Mutational analysis of a minibinder against an HTH cro/C1-type domain-containing protein

The target was an HTH cro/C1-type domain-containing protein from Eubacteriales.

Target sequence: MIVSEKIFILLQKKGMSQKEFSQRTGISQSTISDWKRKKTNPSVNKILTICEVLQISPYELLSENDLETRGSSADYMMPLNKEESILLENYRRLDHQKRERIMGYMSALEEE

Starting minibinder sequence: SRSFIRRALRMFREYYNEARDELREAIAEGGSEEAIRSLERFLEIIIHLMLRALLELAAEEEQQ

Computed backbone of the complex, before any changes:
Amino acid sequence: MIVSEKIFILLQKKGMSQKEFSQRTGISQSTISDWKRKKTNPSVNKILTICEVLQISPYELLSENDLETRGSSADYMMPLNKEESILLENYRRLDHQKRERIMGYMSALEEE
Amino acid sequence: SRSFIRRALRMFREYYNEARDELREAIAEGGSEEAIRSLERFLEIIIHLMLRALLELAAEEEQQ
Repeated sequence: MIVSEKIFILLQKKGMSQKEFSQRTGISQSTISDWKRKKTNPSVNKILTICEVLQISPYELLSENDLETRGSSADYMMPLNKEESILLENYRRLDHQKRERIMGYMSALEEE
Repeated sequence: SRSFIRRALRMFREYYNEARDELREAIAEGGSEEAIRSLERFLEIIIHLMLRALLELAAEEEQQ
């Protein structure tokens, strides 16, 4: 899913205009309109600001799931299953070089 | 569904790289503790999303 499309859905649900969103976030209306036209995604710092204004976690915004349930905190994440917990623990033990290898592998998967 | 997962992985990897670079800059410049913690939390979330997407991709390959 394109993140900007999810943002526009959330604005509709909250009854917030694009102008009000622009004012609260400090993101120009032209930038917001470009997301629609170019199908592009906001930068990291814009994501953090957007989540604060819309009162959702970055997990909820970036997740592919359309879950209605969410925590109220910025740290909300879906509970991990056993397989995910093991994988995350193994990843956390990796040094920087091995983490970069995993990023390289993901890049290869993107292109298939 | 596989192409969808791959596009998501690409997006997550791009966010990971951006947030990592911003975190390194914030630490090097003596950025606020709050900014550093926010970037660290964001990175944890991105890592979680990337790993979940990898598991989903692996699961789809086994069904083939």

All structures, and every gain, loss or lack of change described here, were computed rather than measured.

The first mutant carried L57V, in helix 2 of the binder, where the leucine rested against target L109. It was predicted to bind about as well as the starting design, which remained the reference, meaning the best design so far and the parent of each new mutant. The shorter valine made no persistent contact with the target, suggesting that this hydrophobic contact contributed little.

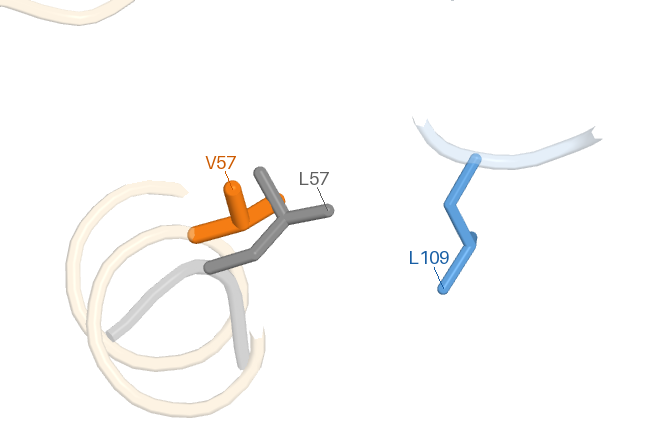
Binder mutation L57V beside target L109, with the old side chain in gray, the new one in orange and target residues in blue. In every panel, a dashed line is a polar contact in that particular model; the description keeps to bonds found in a majority of the models.

Y15I replaced a helix 1 tyrosine that hydrogen-bonded to the backbone of target P42 and packed against target V44, I47 and L62. The mutation was predicted to impair binding severely and was discarded. The mutant could not be placed on the target with confidence, so its contacts are unknown. Isoleucine has neither the reach of the ring nor its hydroxyl, and the loss of either may have removed an anchor of the interface.

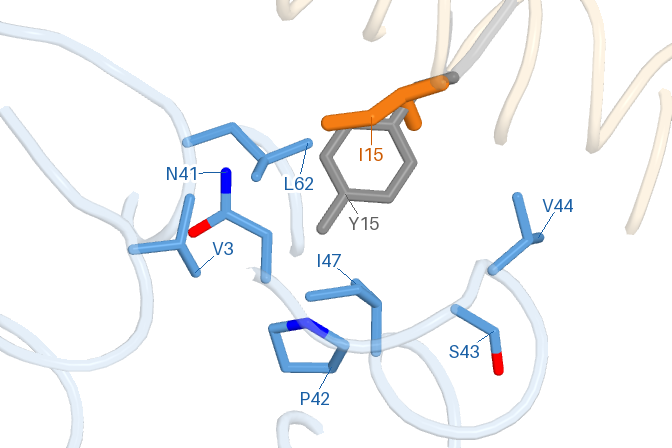
Y15I laid onto the earlier design's pose, near target P42, V44, I47 and L62.

M50V/R52K altered helix 2. Binder M50 had lain against target M103 and M106, while R52 hydrogen-bonded to target Y59, touched M78 and formed a salt bridge with E84. This mutant was inferior by the score and was not kept. V50 reached only M106, and K52 touched E84 without the salt bridge or the bond to Y59. Lysine keeps the charge of arginine but offers fewer hydrogen-bonding options, and valine is shorter than methionine, so either substitution could have been responsible.

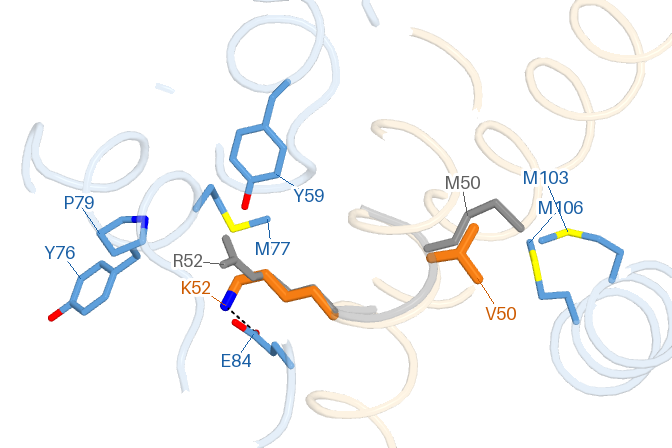
M50V/R52K with target Y59, E84, M103 and M106.

F42L changed a helix 2 phenylalanine that sat on the hydrophobic patch of target V44, L48, P58 and L62. Predicted binding was essentially unchanged, and the reference stood. The leucine packed against target I47 and L48. Elsewhere, binder R24 gained polar contacts with target H96 and E100, while binder A19 lost touch with target V44. A smaller nonpolar side chain apparently sufficed here, perhaps helped by these adjustments.

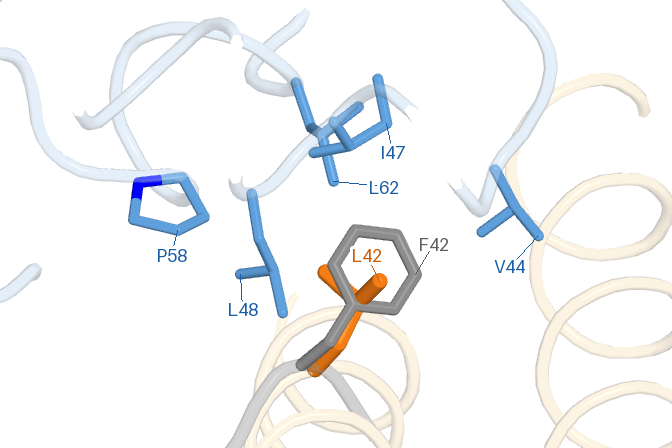
F42L among target V44, I47, L48, P58 and L62.

In H48I, the residue replaced was a helix 2 histidine in contact with target Y59, M77 and L80. The mutant was superior by the score and became the reference. The isoleucine packed against target M78, L80 and E84, and binder E44 gained packing against target L88, Y91 and R92, although binder R6 and R41 lost polar contacts. An aliphatic side chain probably suited the methionine and leucine here better than a polar imidazole, and it may have let helix 2 settle differently against the target.

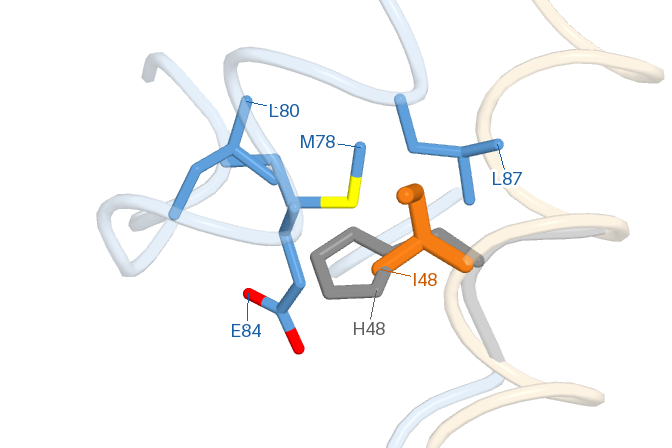
H48I with target M78, L80, E84 and L87, the old binder laid onto the new pose.

L54I exchanged a helix 2 leucine, which in the new reference touched target L109 and E110, for its isomer. The score barely moved, and leucine was retained. The isoleucine lay against target M106 instead. One nonpolar contact seems to have substituted for another along the same target helix.

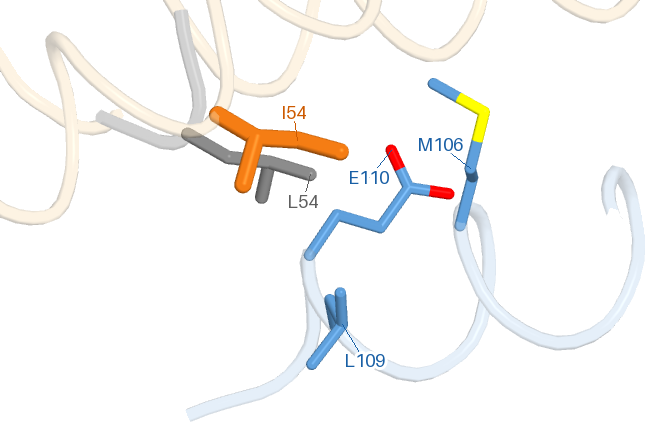
L54I near target M106, L109 and E110.

F12Y/I47F made a change in each helix. Binder F12 only grazed target L62, and binder I47 packed against target Y91, M103 and M106. Together the mutations were predicted to improve binding, and both were carried forward with H48I. Y12 hydrogen-bonded to the backbone of target L62, while F47 kept the isoleucine's partners and extended to target L87 and L88. Binder Y16 also gained a hydrogen bond to the backbone of target E100. The added hydroxyl and the fuller occupation of a hydrophobic pocket are both plausible causes, but neither mutation was tested alone.

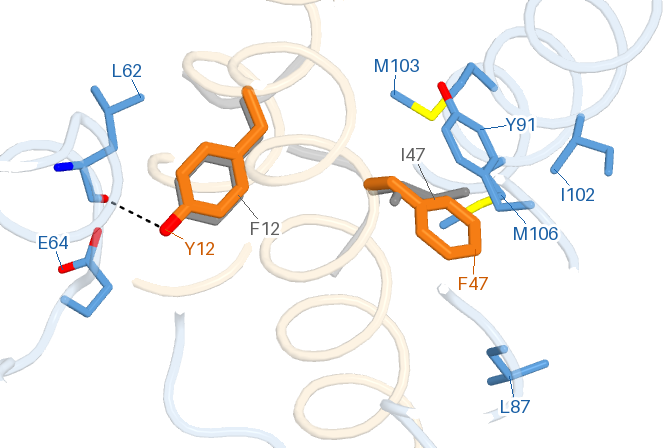
F12Y/I47F with target L62, L87, Y91, M103 and M106.

R13F/F42Y replaced a helix 1 arginine lying against target S107 and the helix 2 phenylalanine, which now contacted target V44, I47, L48, P58 and L62. The mutant was far inferior by the score and was rejected. F13 spread over target M103, G104 and S107, and Y42 kept the hydrophobic patch except for V44. Binder Y16 lost its contact with target G104 and its bond to the E100 backbone. The new ring at position 13 may have crowded Y16, or the hydroxyl at position 42 may have been poorly accommodated among nonpolar residues; the two effects could not be separated.

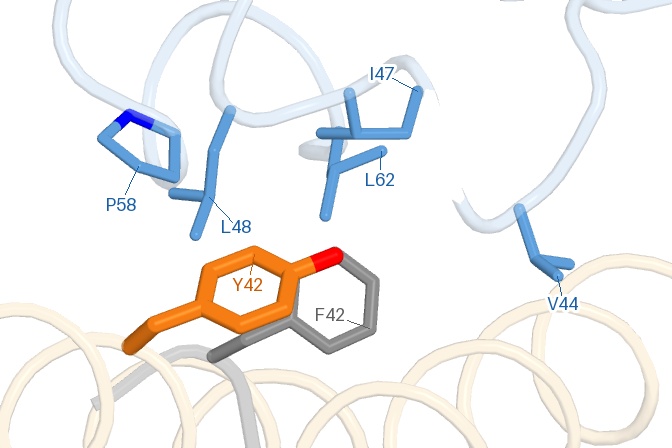
The F42Y mutation of R13F/F42Y, among target V44, I47, L48, P58 and L62.

R13S placed a small polar residue at the same helix 1 position, where arginine touched target S107. No appreciable change in binding was predicted, so arginine stayed. The serine hydrogen-bonded to S107, and binder R10 came into contact with target E110. Neither length nor positive charge appeared to be required at position 13.

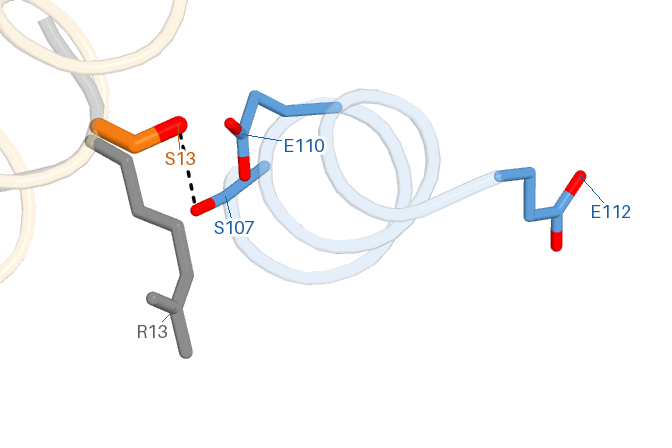
R13S near target S107, E110 and E112.

S38A removed the hydroxyl from a helix 2 serine that made only glancing contact with target L48. The mutant was level with the reference by the score and was not adopted. Alanine touched L48 just as lightly, and both side chains were probably too short to gain much from it.

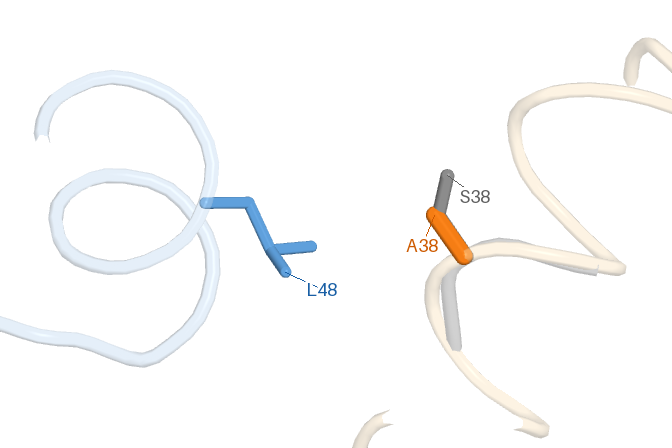
S38A beside target L48.

I46M concerned a helix 2 isoleucine that packed against target M103. Its predicted effect on binding was neutral, leaving the reference in place. The flexible methionine contacted target L62 instead. Binder Y16 exchanged its hydrogen bond to the target E100 backbone for one to target Y91, and binder R13 gained a salt bridge to target E110 as binder R24 lost one to E100. These gains and losses may have roughly cancelled.

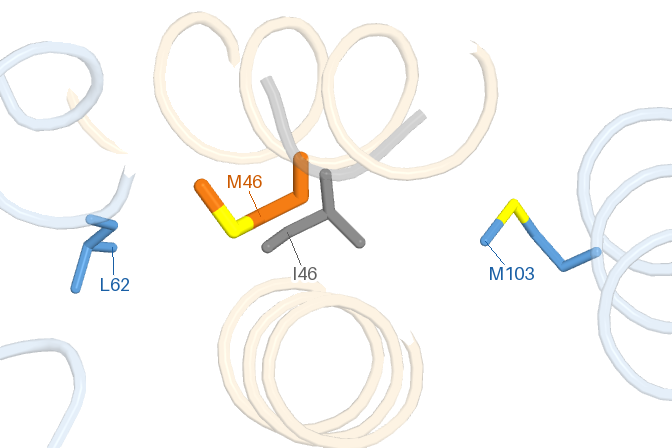
I46M with target L62 and M103.

R41N replaced a helix 2 arginine that had formed a salt bridge with target D75 in the starting design but had no lasting target contact in the reference. The two designs were comparable by the score, and the mutation was dropped. Asparagine also stayed clear of the target, consistent with a position that had ceased to take part in the interface.

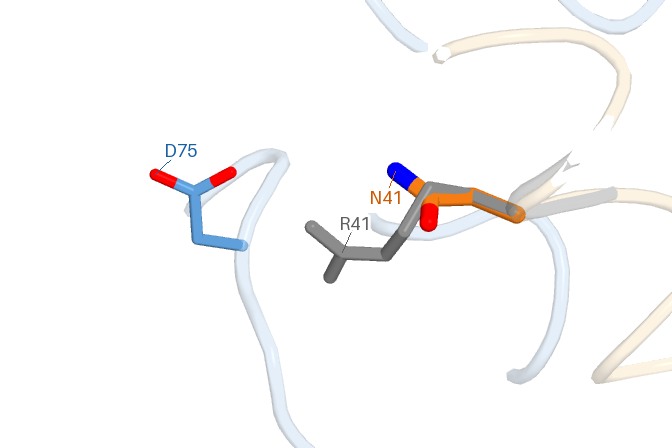
R41N near target D75.

E56R reversed the charge of a helix 2 glutamate that had no stable partner on the target. Predicted binding stayed about the same, and glutamate was kept. The arginine did form a salt bridge with target E64. Ion pairs at the edge of an interface compete with water, which could explain why this one brought no clear benefit.

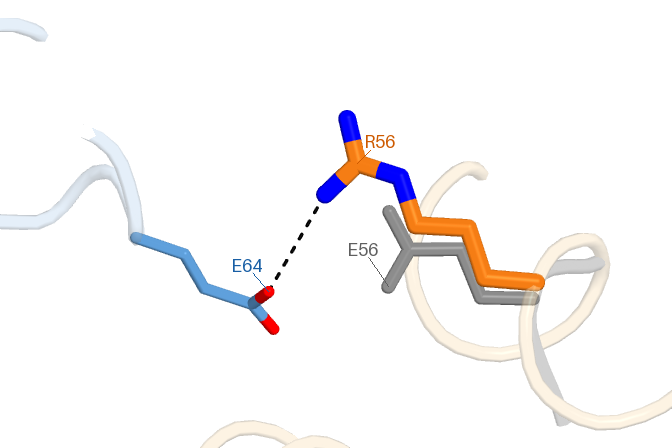
E56R with target E64.

E62A truncated a glutamate near the C-terminal end of binder helix 2 that made no regular contact with the target. The mutation was neutral by the score and was not retained. Alanine made no such contact either, so the position probably lay too far from the interface to matter.

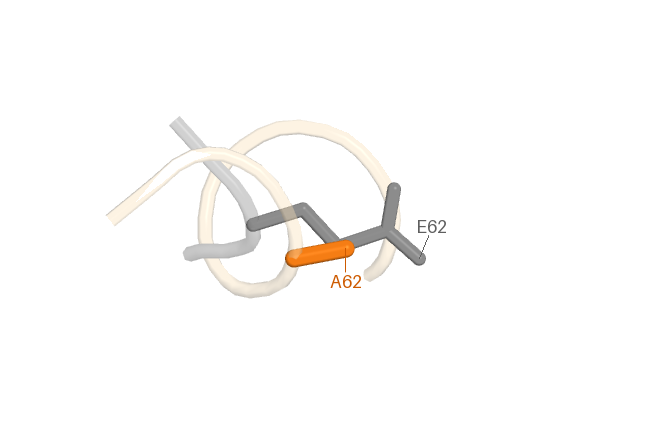
E62A, with no target residue close enough to be drawn.

A19I/F42Q altered neighbors at the interface: A19 in helix 1 touched target V44, and F42 in helix 2 covered target V44, I47, L48, P58 and L62. The pair was predicted to impair binding greatly and was discarded. The binder shifted on the target, leaving I19 without a consistent contact and Q42 against target Y59. Binder Y12 and Y15 lost their hydrogen bonds to the target backbone, and binder M11 left target V3. A polar amide was probably a poor match for the hydrophobic patch, which had tolerated leucine, but the bulkier isoleucine at position 19 could also have forced the shift.

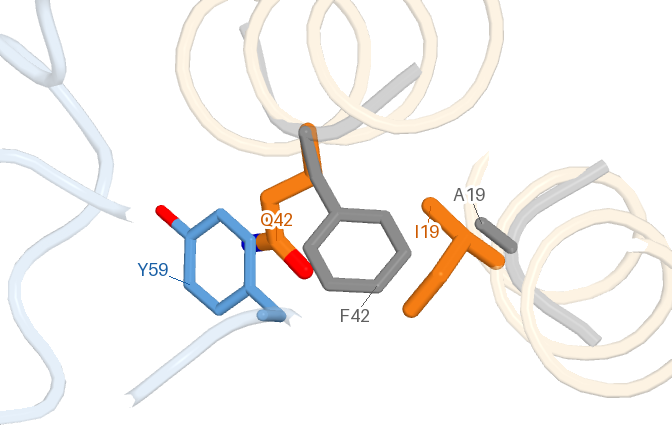
A19I/F42Q with target Y59, the old binder laid onto the new pose.

E33R reversed the charge of a helix 2 glutamate that did not engage the target. Binding was predicted to be much as before, and the reference was unchanged. The arginine found no partner on the target either, which would account for the lack of effect.

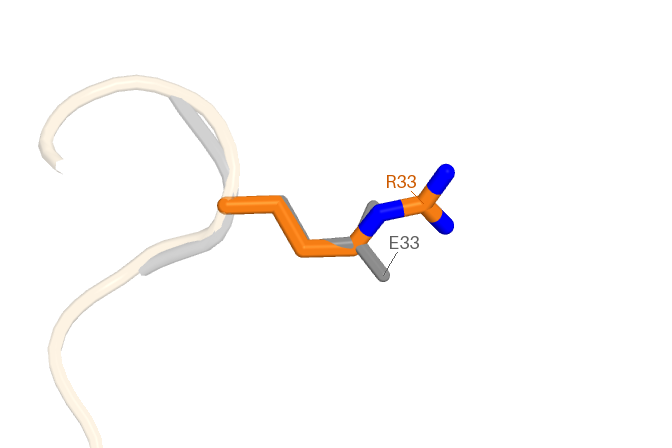
E33R, with no target residue near enough to be shown.

E22T shortened a helix 1 glutamate that hydrogen-bonded to target N45. The mutant was about equal to the reference by the score and was not taken forward. Threonine only brushed N45, while binder L39 gained a contact with target L48. The hydrogen bond was apparently dispensable, or the added packing made up for it.

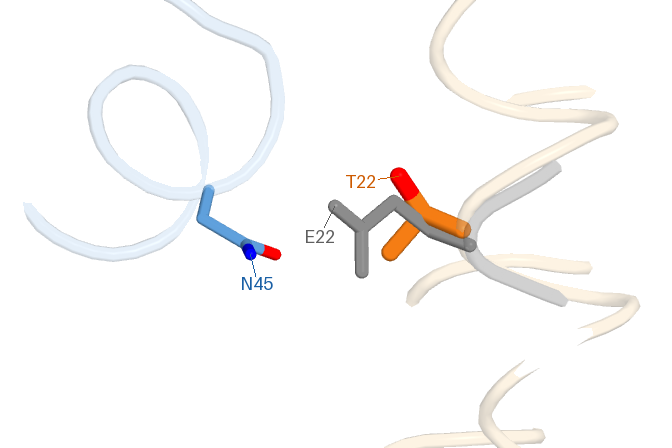
E22T beside target N45.

The best design overall was F12Y/I47F/H48I. It was predicted to bind better than the starting design, and its interface was modelled with confidence.

Final minibinder sequence: SRSFIRRALRMYREYYNEARDELREAIAEGGSEEAIRSLERFLEIIFILMLRALLELAAEEEQQ

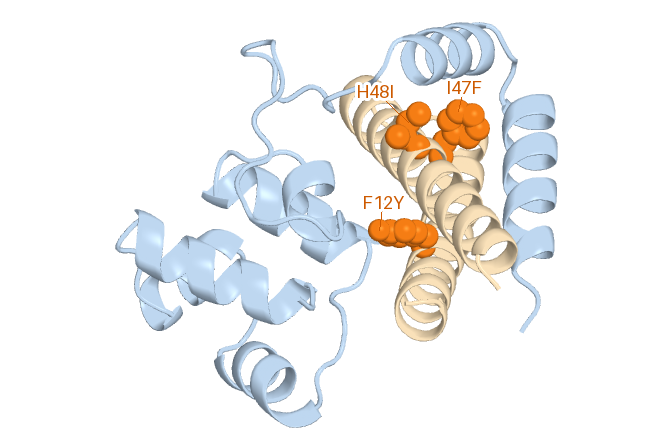
The final complex, with the target in pale blue, the binder in pale orange and the side chains that differ from the start as orange spheres.

Overall, the predictions favored a binder that covered two hydrophobic regions of the target. At the first, formed by target V44, I47, L48, P58 and L62, they favored tyrosine at binder position 15, combining ring packing with a hydrogen bond to the P42 backbone, and nonpolar phenylalanine or leucine at position 42. At the second, formed by target L87, L88, Y91, M103 and M106, the best design placed phenylalanine at position 47. That residue was supported only jointly with tyrosine at position 12, which bonded to the target L62 backbone. Isoleucine was preferred to histidine at position 48, against target M78 and L80. The predictions also favored keeping the long M50 on target M106 together with R52, which engaged target Y59 and E84.

The changes to avoid, by these predictions, were isoleucine at position 15, shortening positions 50 and 52 together, and the pairs R13F/F42Y and A19I/F42Q. Both pairs put a polar group at position 42, though each included a second mutation that may have contributed. The substitutions tried at binder positions 22, 33, 38, 41, 46, 54, 56, 57 and 62, and serine at position 13, made little difference to predicted binding, even when they added a hydrogen bond or a salt bridge.